# Nanobody variants against a CoA-binding domain-containing protein

The target is a CoA-binding domain-containing protein from Eubacteriales, or possibly one domain of it.

Target sequence: MNFFKYDSWAVVAKDYSSGSKSYKIIELLKNHECNVVGINYENNIQTNNIFIYESLKDVPHNIDVVVIVDETIETYVILEEMELLDINNIWFEKDSYNDSIIKKAKSLNINVIYGISLFKEFNIY

Starting nanobody (VHH) sequence: QVQLQESGGGLVQPGGSLRLSCAASGFPLSKFWMSWVRQAPGEGREWVSSIRGRGDTTFYADSVKGRFTIARDNVKNTLYLLMDSLKSDDTAVYYCARTGASPSDGGSWGQGTQVTVSS

Folding the sequences together gives this model.
């Protein structure tokens, strides 16, 4: 599957600071010329070079793929928003999911990717 | 210090009602998504409901839709879960959680409040 055919990505994470896993994922996606925003359900935290929103519905454009970086309660909210907004692709990074959340995502007919790192799939340089 | 304290649990007959409270201190509820989760004996933590900090958006697990209502009082800085038409499957310890809580991390959760629906 060619995931870089998707232009618009949202990265859901606790932390976007330099050196974080989410920061590296965002840089990887930007280096592949994707449009990337962050989703953080606490506060609107800005880093250099991307906007961060507190909800998927606040993003002023379409999202093709949602990336989950951390295992948190708000992933259930993300899935509900994805259904309402007709966003159909979710990528769970390592240690960001459990069986319950995977089952929920599949029950909503969302295309679920897990067990595969973005870094491995895109031949990290 | 961020603190969350759950209360209002108890023993109730099937079909009964309860209101759970979650008193928050150290942060304003109005700025955070807040959630209720529950844990039955021998089970993992199950997400129940969430409310946006602005209060305009709520979500419910399928198992509780139409029976449970999440609400909050920003003046008292207290989150509520109104539970109606209770079933034996609702028996669990109920926890409130702020954004960022991990369902799998057993060390970061408070005491919770026990709800028992009698058979």

The site combines a helical surface of the target (Ile73, Tyr76, Val77 and Leu84, with acidic Glu74, Glu80 and Glu81) and loops carrying Lys14, Tyr41, Glu42, Glu54 and Glu71. All three CDRs and two framework tryptophans of the binder meet it. Numbering is sequential along each chain and follows no antibody scheme. Nothing here is measured: every structure and outcome is computed.

## R52N

Binder Arg52 in CDR2 forms salt bridges with target Glu54 and Asp58 but lies near the like charge of target Lys57. Following R52N, predicted binding is enhanced, and the variant becomes the running best.

Asn52 only grazes target Lys57, and the binder shifts, losing some CDR3 contacts while its Asp62 pairs with target Lys104. Relief of charge repulsion may outweigh the lost bridges, although the shift complicates that reading.

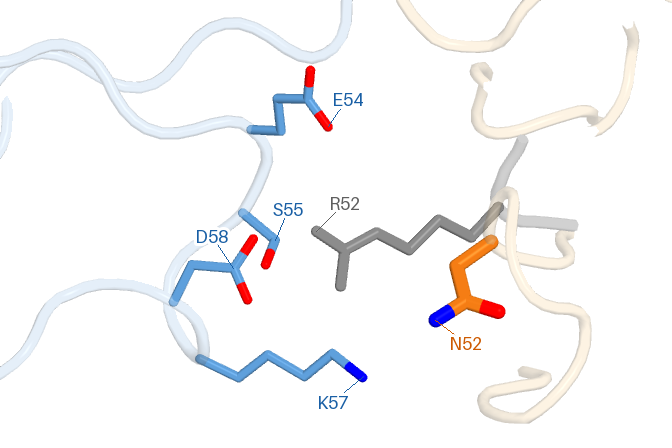
R52N, with the old side chain gray, the new one orange, and target Glu54, Ser55, Lys57 and Asp58 blue. Each close-up shows one of several predicted models, with close polar atoms joined by dashes; the description keeps to bonds found in a majority of the models.

## T99V

Binder Thr99 in CDR3 rests against target Tyr41 and Glu74. The predicted consequence of T99V is greatly weakened binding.

The variant cannot be placed reliably on the target. Valine is close to threonine in shape, so the hydroxyl probably matters.

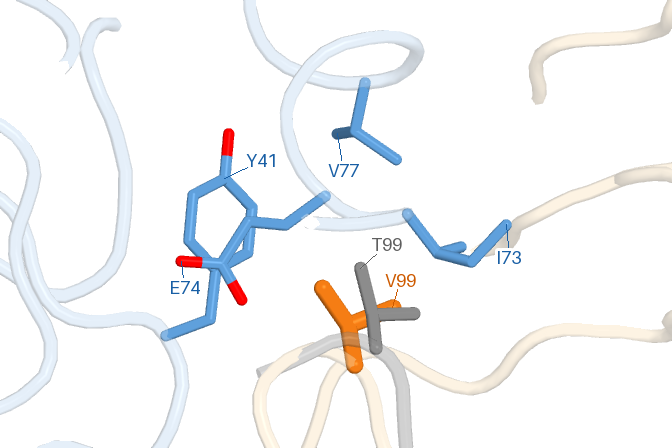
T99V with target Tyr41, Ile73, Glu74 and Val77.

## F32V and P103I

Binder Phe32 in CDR1 lies against target Glu42 and Asn43, while Pro103 in CDR3 has no lasting contact in the running best. If F32V and P103I are introduced, binding is expected to improve, and both are carried forward.

Val32 makes only light contact, and Ile103 reaches target Tyr76. Binder Ala101 regains a backbone hydrogen bond with target Ile73. Removing proline may let CDR3 settle, but neither replacement can be credited alone.

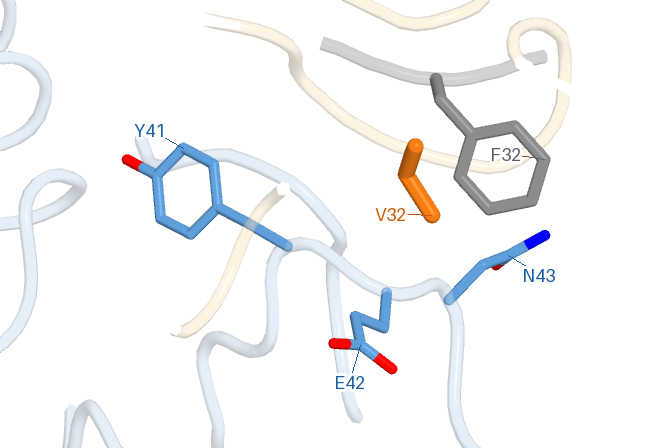
F32V with target Tyr41, Glu42 and Asn43.

## K31M

Binder Lys31 in CDR1 brushes target Glu42. With K31M, the variant is predicted to bind about as tightly as the running best, which keeps Lys31.

Met31 just reaches target Asn43, suggesting a peripheral position where neither side chain contributes much.

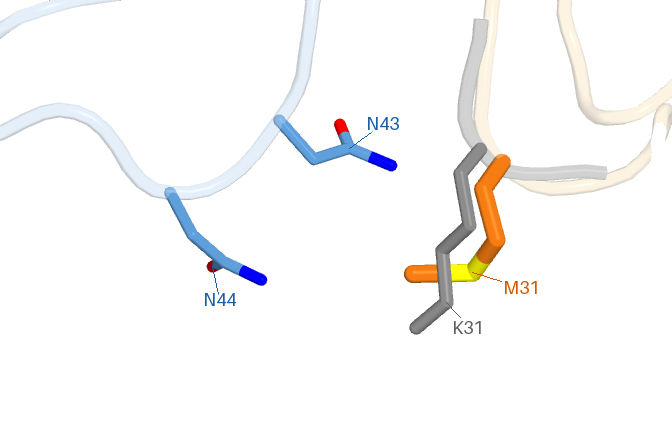
K31M with target Asn43 and Asn44.

## S50D and R98E

Binder Ser50 in CDR2 lightly contacts target Ile73 and Val77, and Arg98 in CDR3 forms a salt bridge with target Glu42. If S50D and R98E were made, modelled binding would be severely compromised.

No dependable arrangement of the complex emerges. Either replacement could be responsible: Asp50 brings charge to a hydrophobic patch, and Glu98 would face an acidic partner.

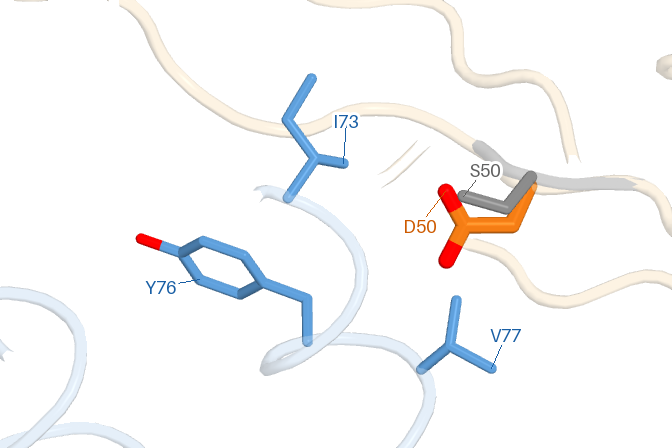
S50D, laid onto the earlier design's pose, with target Ile73, Tyr76 and Val77.

## S50M and S102R

Binder Ser50 borders target Ile73 and Val77, and Ser102 in CDR3 hydrogen-bonds to target Glu71. Following S50M and S102R, predicted binding is sharply reduced.

Met50 presses against both hydrophobic residues, and Arg102 forms a salt bridge with target Glu71. However, binder Trp33 loses target Val77, and binder Phe59 loses target Leu84. The added bulk may displace more valuable aromatic packing.

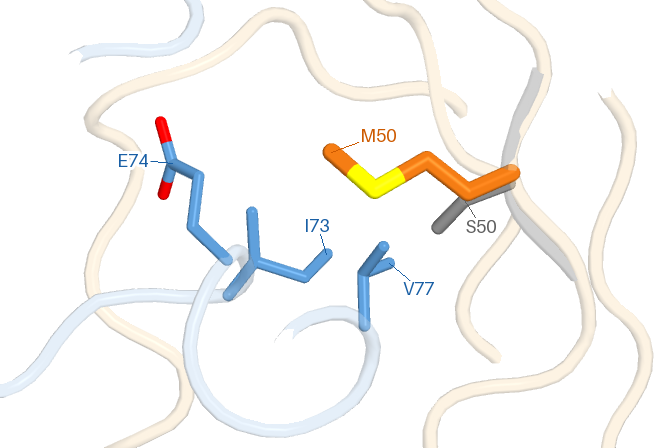
S50M with target Ile73, Glu74 and Val77.

## R54K and S102F

Binder Arg54 in CDR2 pairs with target Glu54 near the positive target Lys57, and binder Ser102 hydrogen-bonds to target Glu71. The computed consequence of R54K and S102F is strengthened binding, and both enter the running best.

Lys54 has no persistent partner, whereas Phe102 lies across target Lys14, Asp70 and Thr72. New hydrogen bonds link the backbone of binder Gly100 to target Lys14, and that of binder Ile103 to the backbone of target Glu71. Better CDR3 seating and reduced repulsion may both contribute.

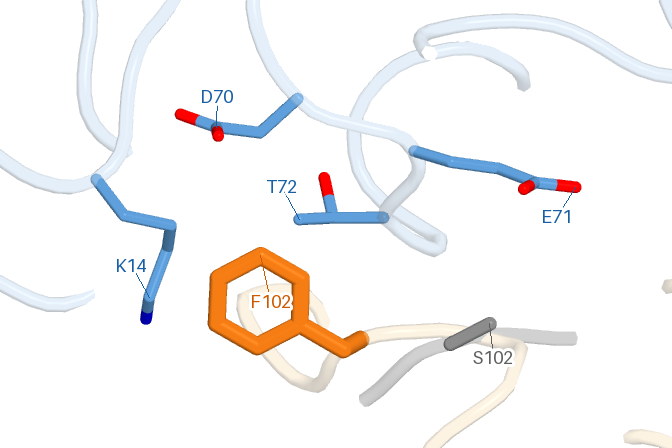
S102F with target Lys14, Asp70, Glu71 and Thr72.

## W33F and F102S

Binder Trp33 in CDR1 contacts target Tyr41 and Val77, and binder Phe102 covers target Lys14, Asp70 and Thr72. If W33F and F102S are introduced, binding is expected to weaken.

Phe33 keeps both partners and Ser102 bonds to target Glu71 again, but the two newly gained backbone bonds disappear. This fits a supporting role for Phe102, although the smaller ring at position 33 may also carry a cost.

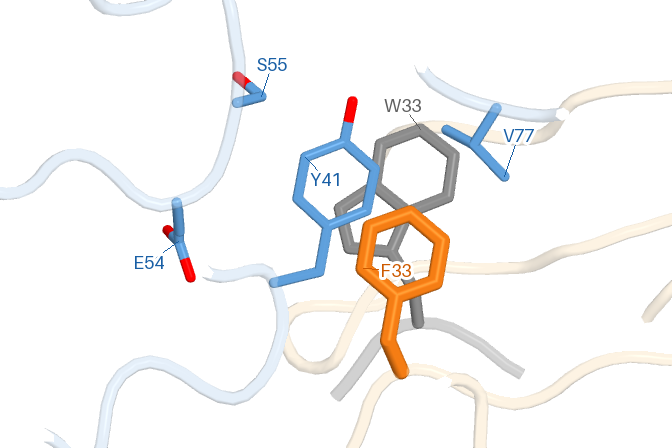
W33F with target Tyr41, Glu54, Ser55 and Val77.

## V32R and W33I

Binder Val32 sits against target Glu42, and binder Trp33 spans target Tyr41 and Val77. With V32R and W33I, the variant is predicted to bind far more loosely than the running best.

Arg32 skims target Glu42 without forming a salt bridge, and Ile33 retains only target Tyr41. Isoleucine is probably too small to span both partners, though its effect is not isolated.

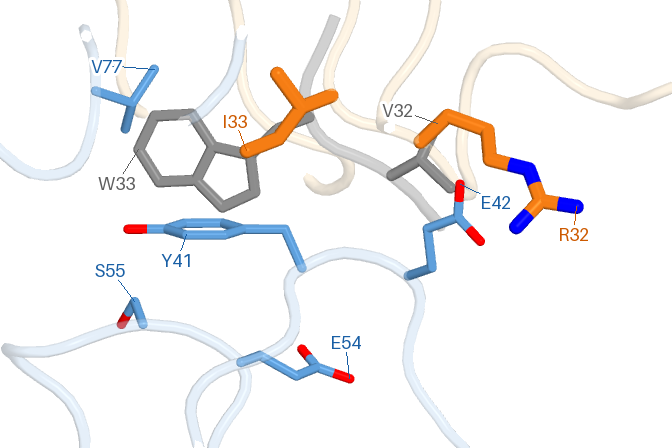
W33I and V32R with target Tyr41, Glu42, Glu54, Ser55 and Val77.

## F59K

Binder Phe59 in CDR2 lies along target Val77, Glu80, Glu81 and Leu84. If F59K were made, predicted binding would be badly compromised.

Lys59 makes only glancing contacts and no salt bridge. Despite its glutamates, this helical face appears to favor a broad nonpolar ring over a complementary charge.

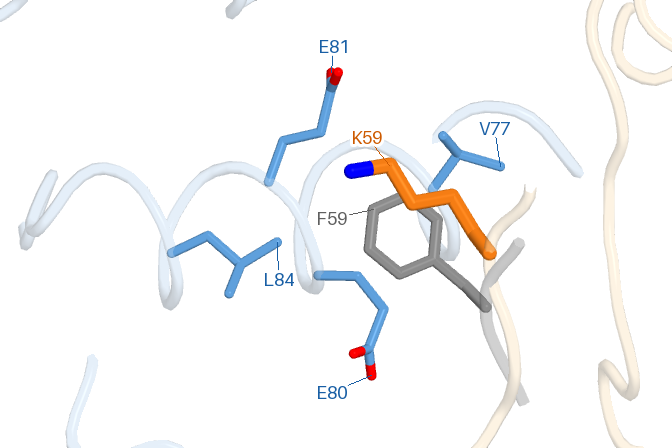
F59K with target Val77, Glu80, Glu81 and Leu84.

## N52M and G100V

Binder Asn52 now lacks a stable contact, and Gly100 in CDR3 bonds through its backbone to target Lys14. Following N52M and G100V, computed binding is greatly reduced.

Met52 meets target Lys57, while Val100 keeps the bond and adds contact with target Glu42 and Glu74. These contacts do not explain the loss.

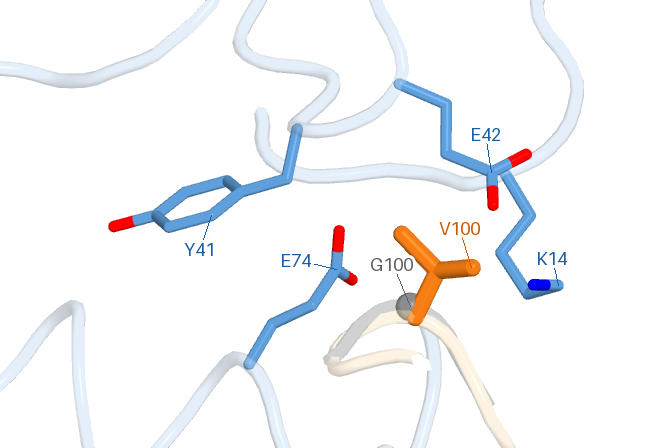
G100V with target Lys14, Tyr41, Glu42 and Glu74.

## W33V and T57E

Binder Trp33 touches target Tyr41 and Val77, and Thr57 in CDR2 hydrogen-bonds to target Lys57. The predicted consequence of W33V and T57E is weakened binding.

Val33 loses target Val77. Binder Glu57 gains a salt bridge with target Lys57 but approaches target Glu81, so repulsion and reduced packing plausibly outweigh the new pair.

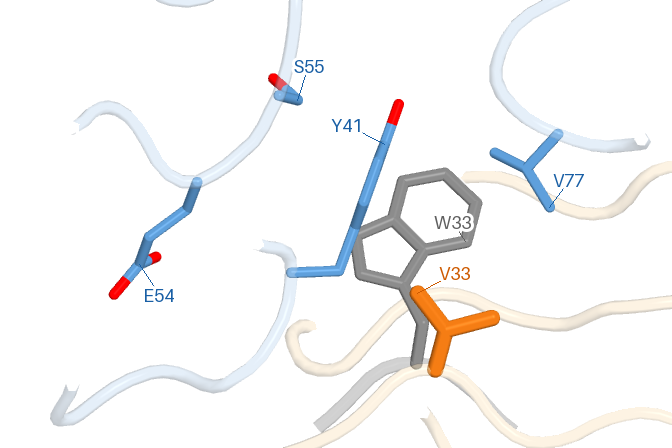
W33V with target Tyr41, Glu54, Ser55 and Val77.

## F59Y and T99G

Binder Phe59 covers the target helix from Val77 to Leu84. Binder Thr99 now contacts target Ile73 and Glu74, sharing a backbone hydrogen bond with the latter. If F59Y and T99G are introduced, binding is expected to weaken.

Tyr59 hydrogen-bonds to target Glu81 but loses target Leu84, and Gly99 gives up both close packing and the backbone bond. A less firmly anchored CDR3 is one possible cause.

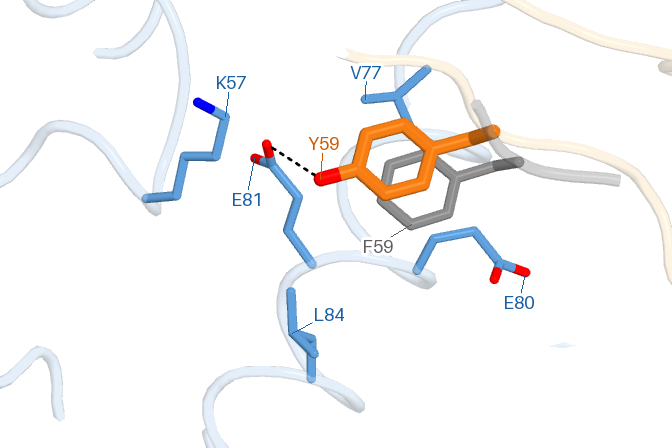
F59Y with target Lys57, Val77, Glu80, Glu81 and Leu84.

## S35G and A101I

Binder Ser35 in CDR1 touches target Ile73, whose backbone bonds to that of Ala101 in CDR3. With S35G and A101I, the variant is predicted to be a much looser binder than the running best.

Its position on the target is uncertain. Both replacements alter the surroundings of target Ile73, perhaps removing support on one side and crowding the other.

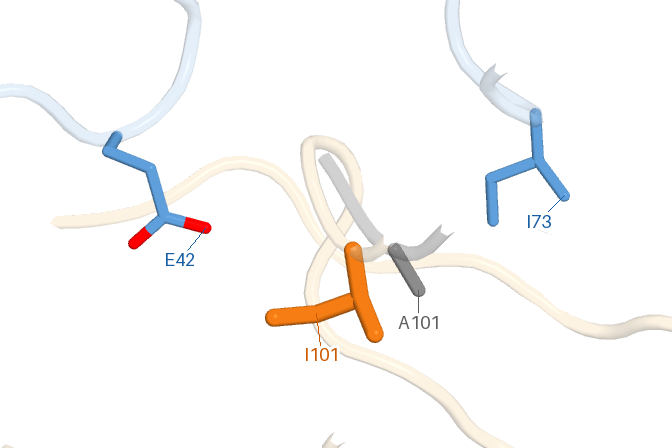
A101I with target Glu42 and Ile73.

## G100A

Binder Gly100 offers target Lys14 a backbone hydrogen bond. If G100A were made, predicted binding would be essentially untouched, so the running best keeps glycine.

Ala100 preserves the bond and reaches target Glu42 and Glu74, as valine does. A methyl group seems to fit, suggesting that the loss with N52M and G100V reflects valine's extra bulk, Met52, or both.

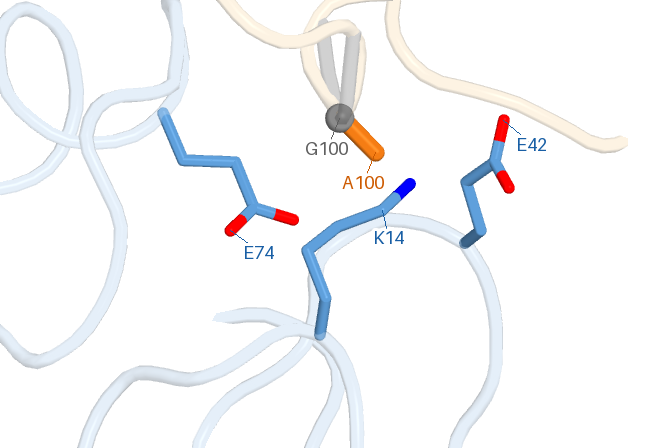
G100A with target Lys14, Glu42 and Glu74.

## S50I and F59Y

Binder Ser50 grazes target Val77, beside the helical patch under binder Phe59. Following S50I and F59Y, modelled binding is strongly reduced.

No reliable binding geometry is found. Crowding at position 50 would fit the aspartate and methionine variants too, although each carries a second replacement.

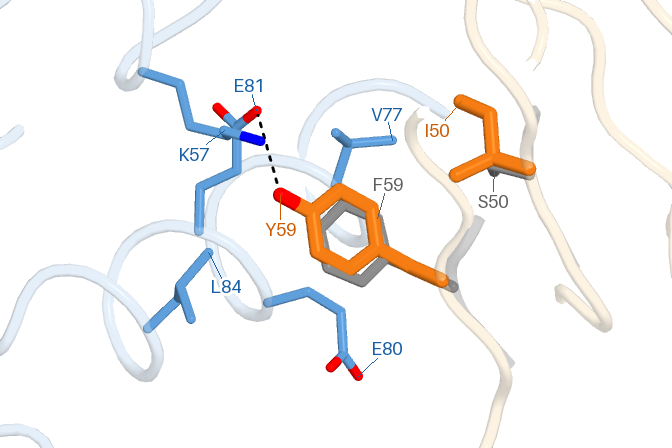
F59Y and S50I with target Lys57, Val77, Glu80, Glu81 and Leu84.

## T99N and I103P

Binder Thr99 and Ile103 flank target Ile73 and form backbone hydrogen bonds with target Glu74 and Glu71, respectively. The predicted consequence of T99N and I103P is much weaker binding.

The complex is too uncertain to assign contacts. Proline lacks a backbone NH and asparagine lacks threonine's shape, so both ends of the pairing may suffer.

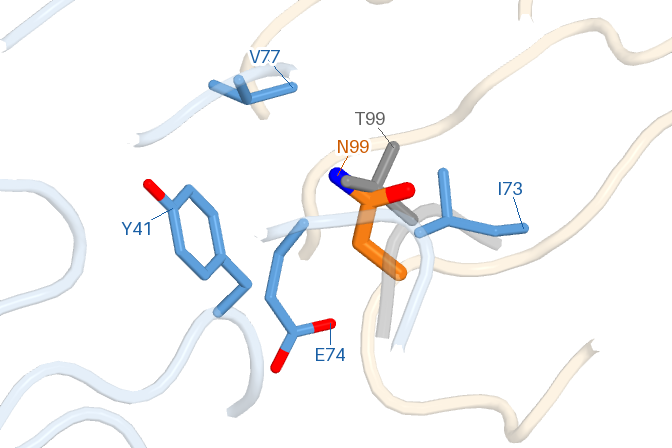
T99N with target Tyr41, Ile73, Glu74 and Val77.

## F59Y and A101P

Binder Phe59 rests on the target helix, and binder Ala101 pairs with the backbone of target Ile73. If F59Y and A101P are introduced, binding is expected to weaken greatly.

Tyr59 keeps the helical contacts and adds a hydrogen bond to target Glu81. Pro101 loses the backbone bond, and those at binder positions 99, 100 and 103 vanish too. Proline, which cannot donate a backbone hydrogen bond, is the likelier cause.

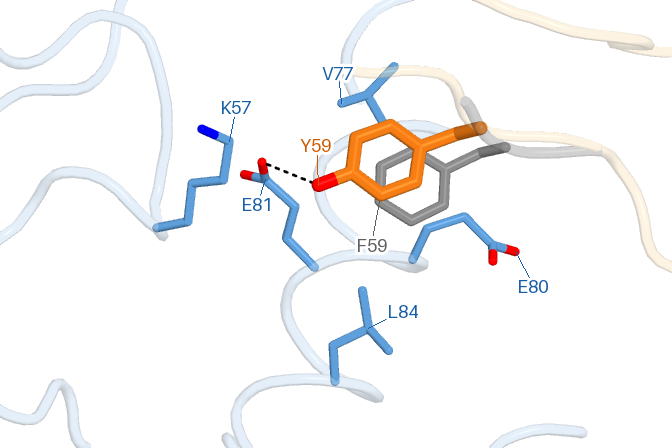
F59Y with target Lys57, Val77, Glu80, Glu81 and Leu84.

## F32V, R52N, R54K, S102F and P103I together

The best design overall carries these five replacements. It is predicted to bind far better than the start, and its interface is modelled with confidence.

Final sequence: QVQLQESGGGLVQPGGSLRLSCAASGFPLSKVWMSWVRQAPGEGREWVSSINGKGDTTFYADSVKGRFTIARDNVKNTLYLLMDSLKSDDTAVYYCARTGAFISDGGSWGQGTQVTVSS

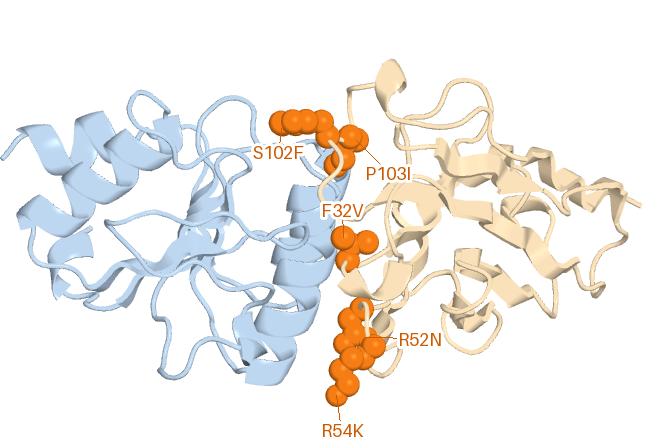
The whole final complex, with the target pale blue, the binder pale orange and side chains that differ from the start as orange spheres.

## What the target wants from a binder

The predictions favor a CDR3 whose backbone pairs with target Glu71, Ile73 and Glu74 and reaches target Lys14. On the binder, this goes with threonine at 99, glycine or alanine at 100, alanine at 101, and hydrophobic Phe102 and Ile103. Binder Ser35, Val37 and Trp109 complete the packing around target Ile73.

They also favor large aromatic side chains at binder positions 33 and 59: tryptophan across target Tyr41 and Val77, and phenylalanine along the helix. Small Ser50, neutral Asn52 and hydrogen-bonding Thr57 suit CDR2, while binder Arg98 pairs with target Glu42.

Single replacements argue against arginine at binder position 52, lysine at 59 and valine at 99. Paired replacements argue, less directly, against proline at 101 or 103, smaller residues at 33, and bulk or charge at 50. Although the site is acidic, the predictions favor preserving backbone pairing and aromatic packing over adding salt bridges.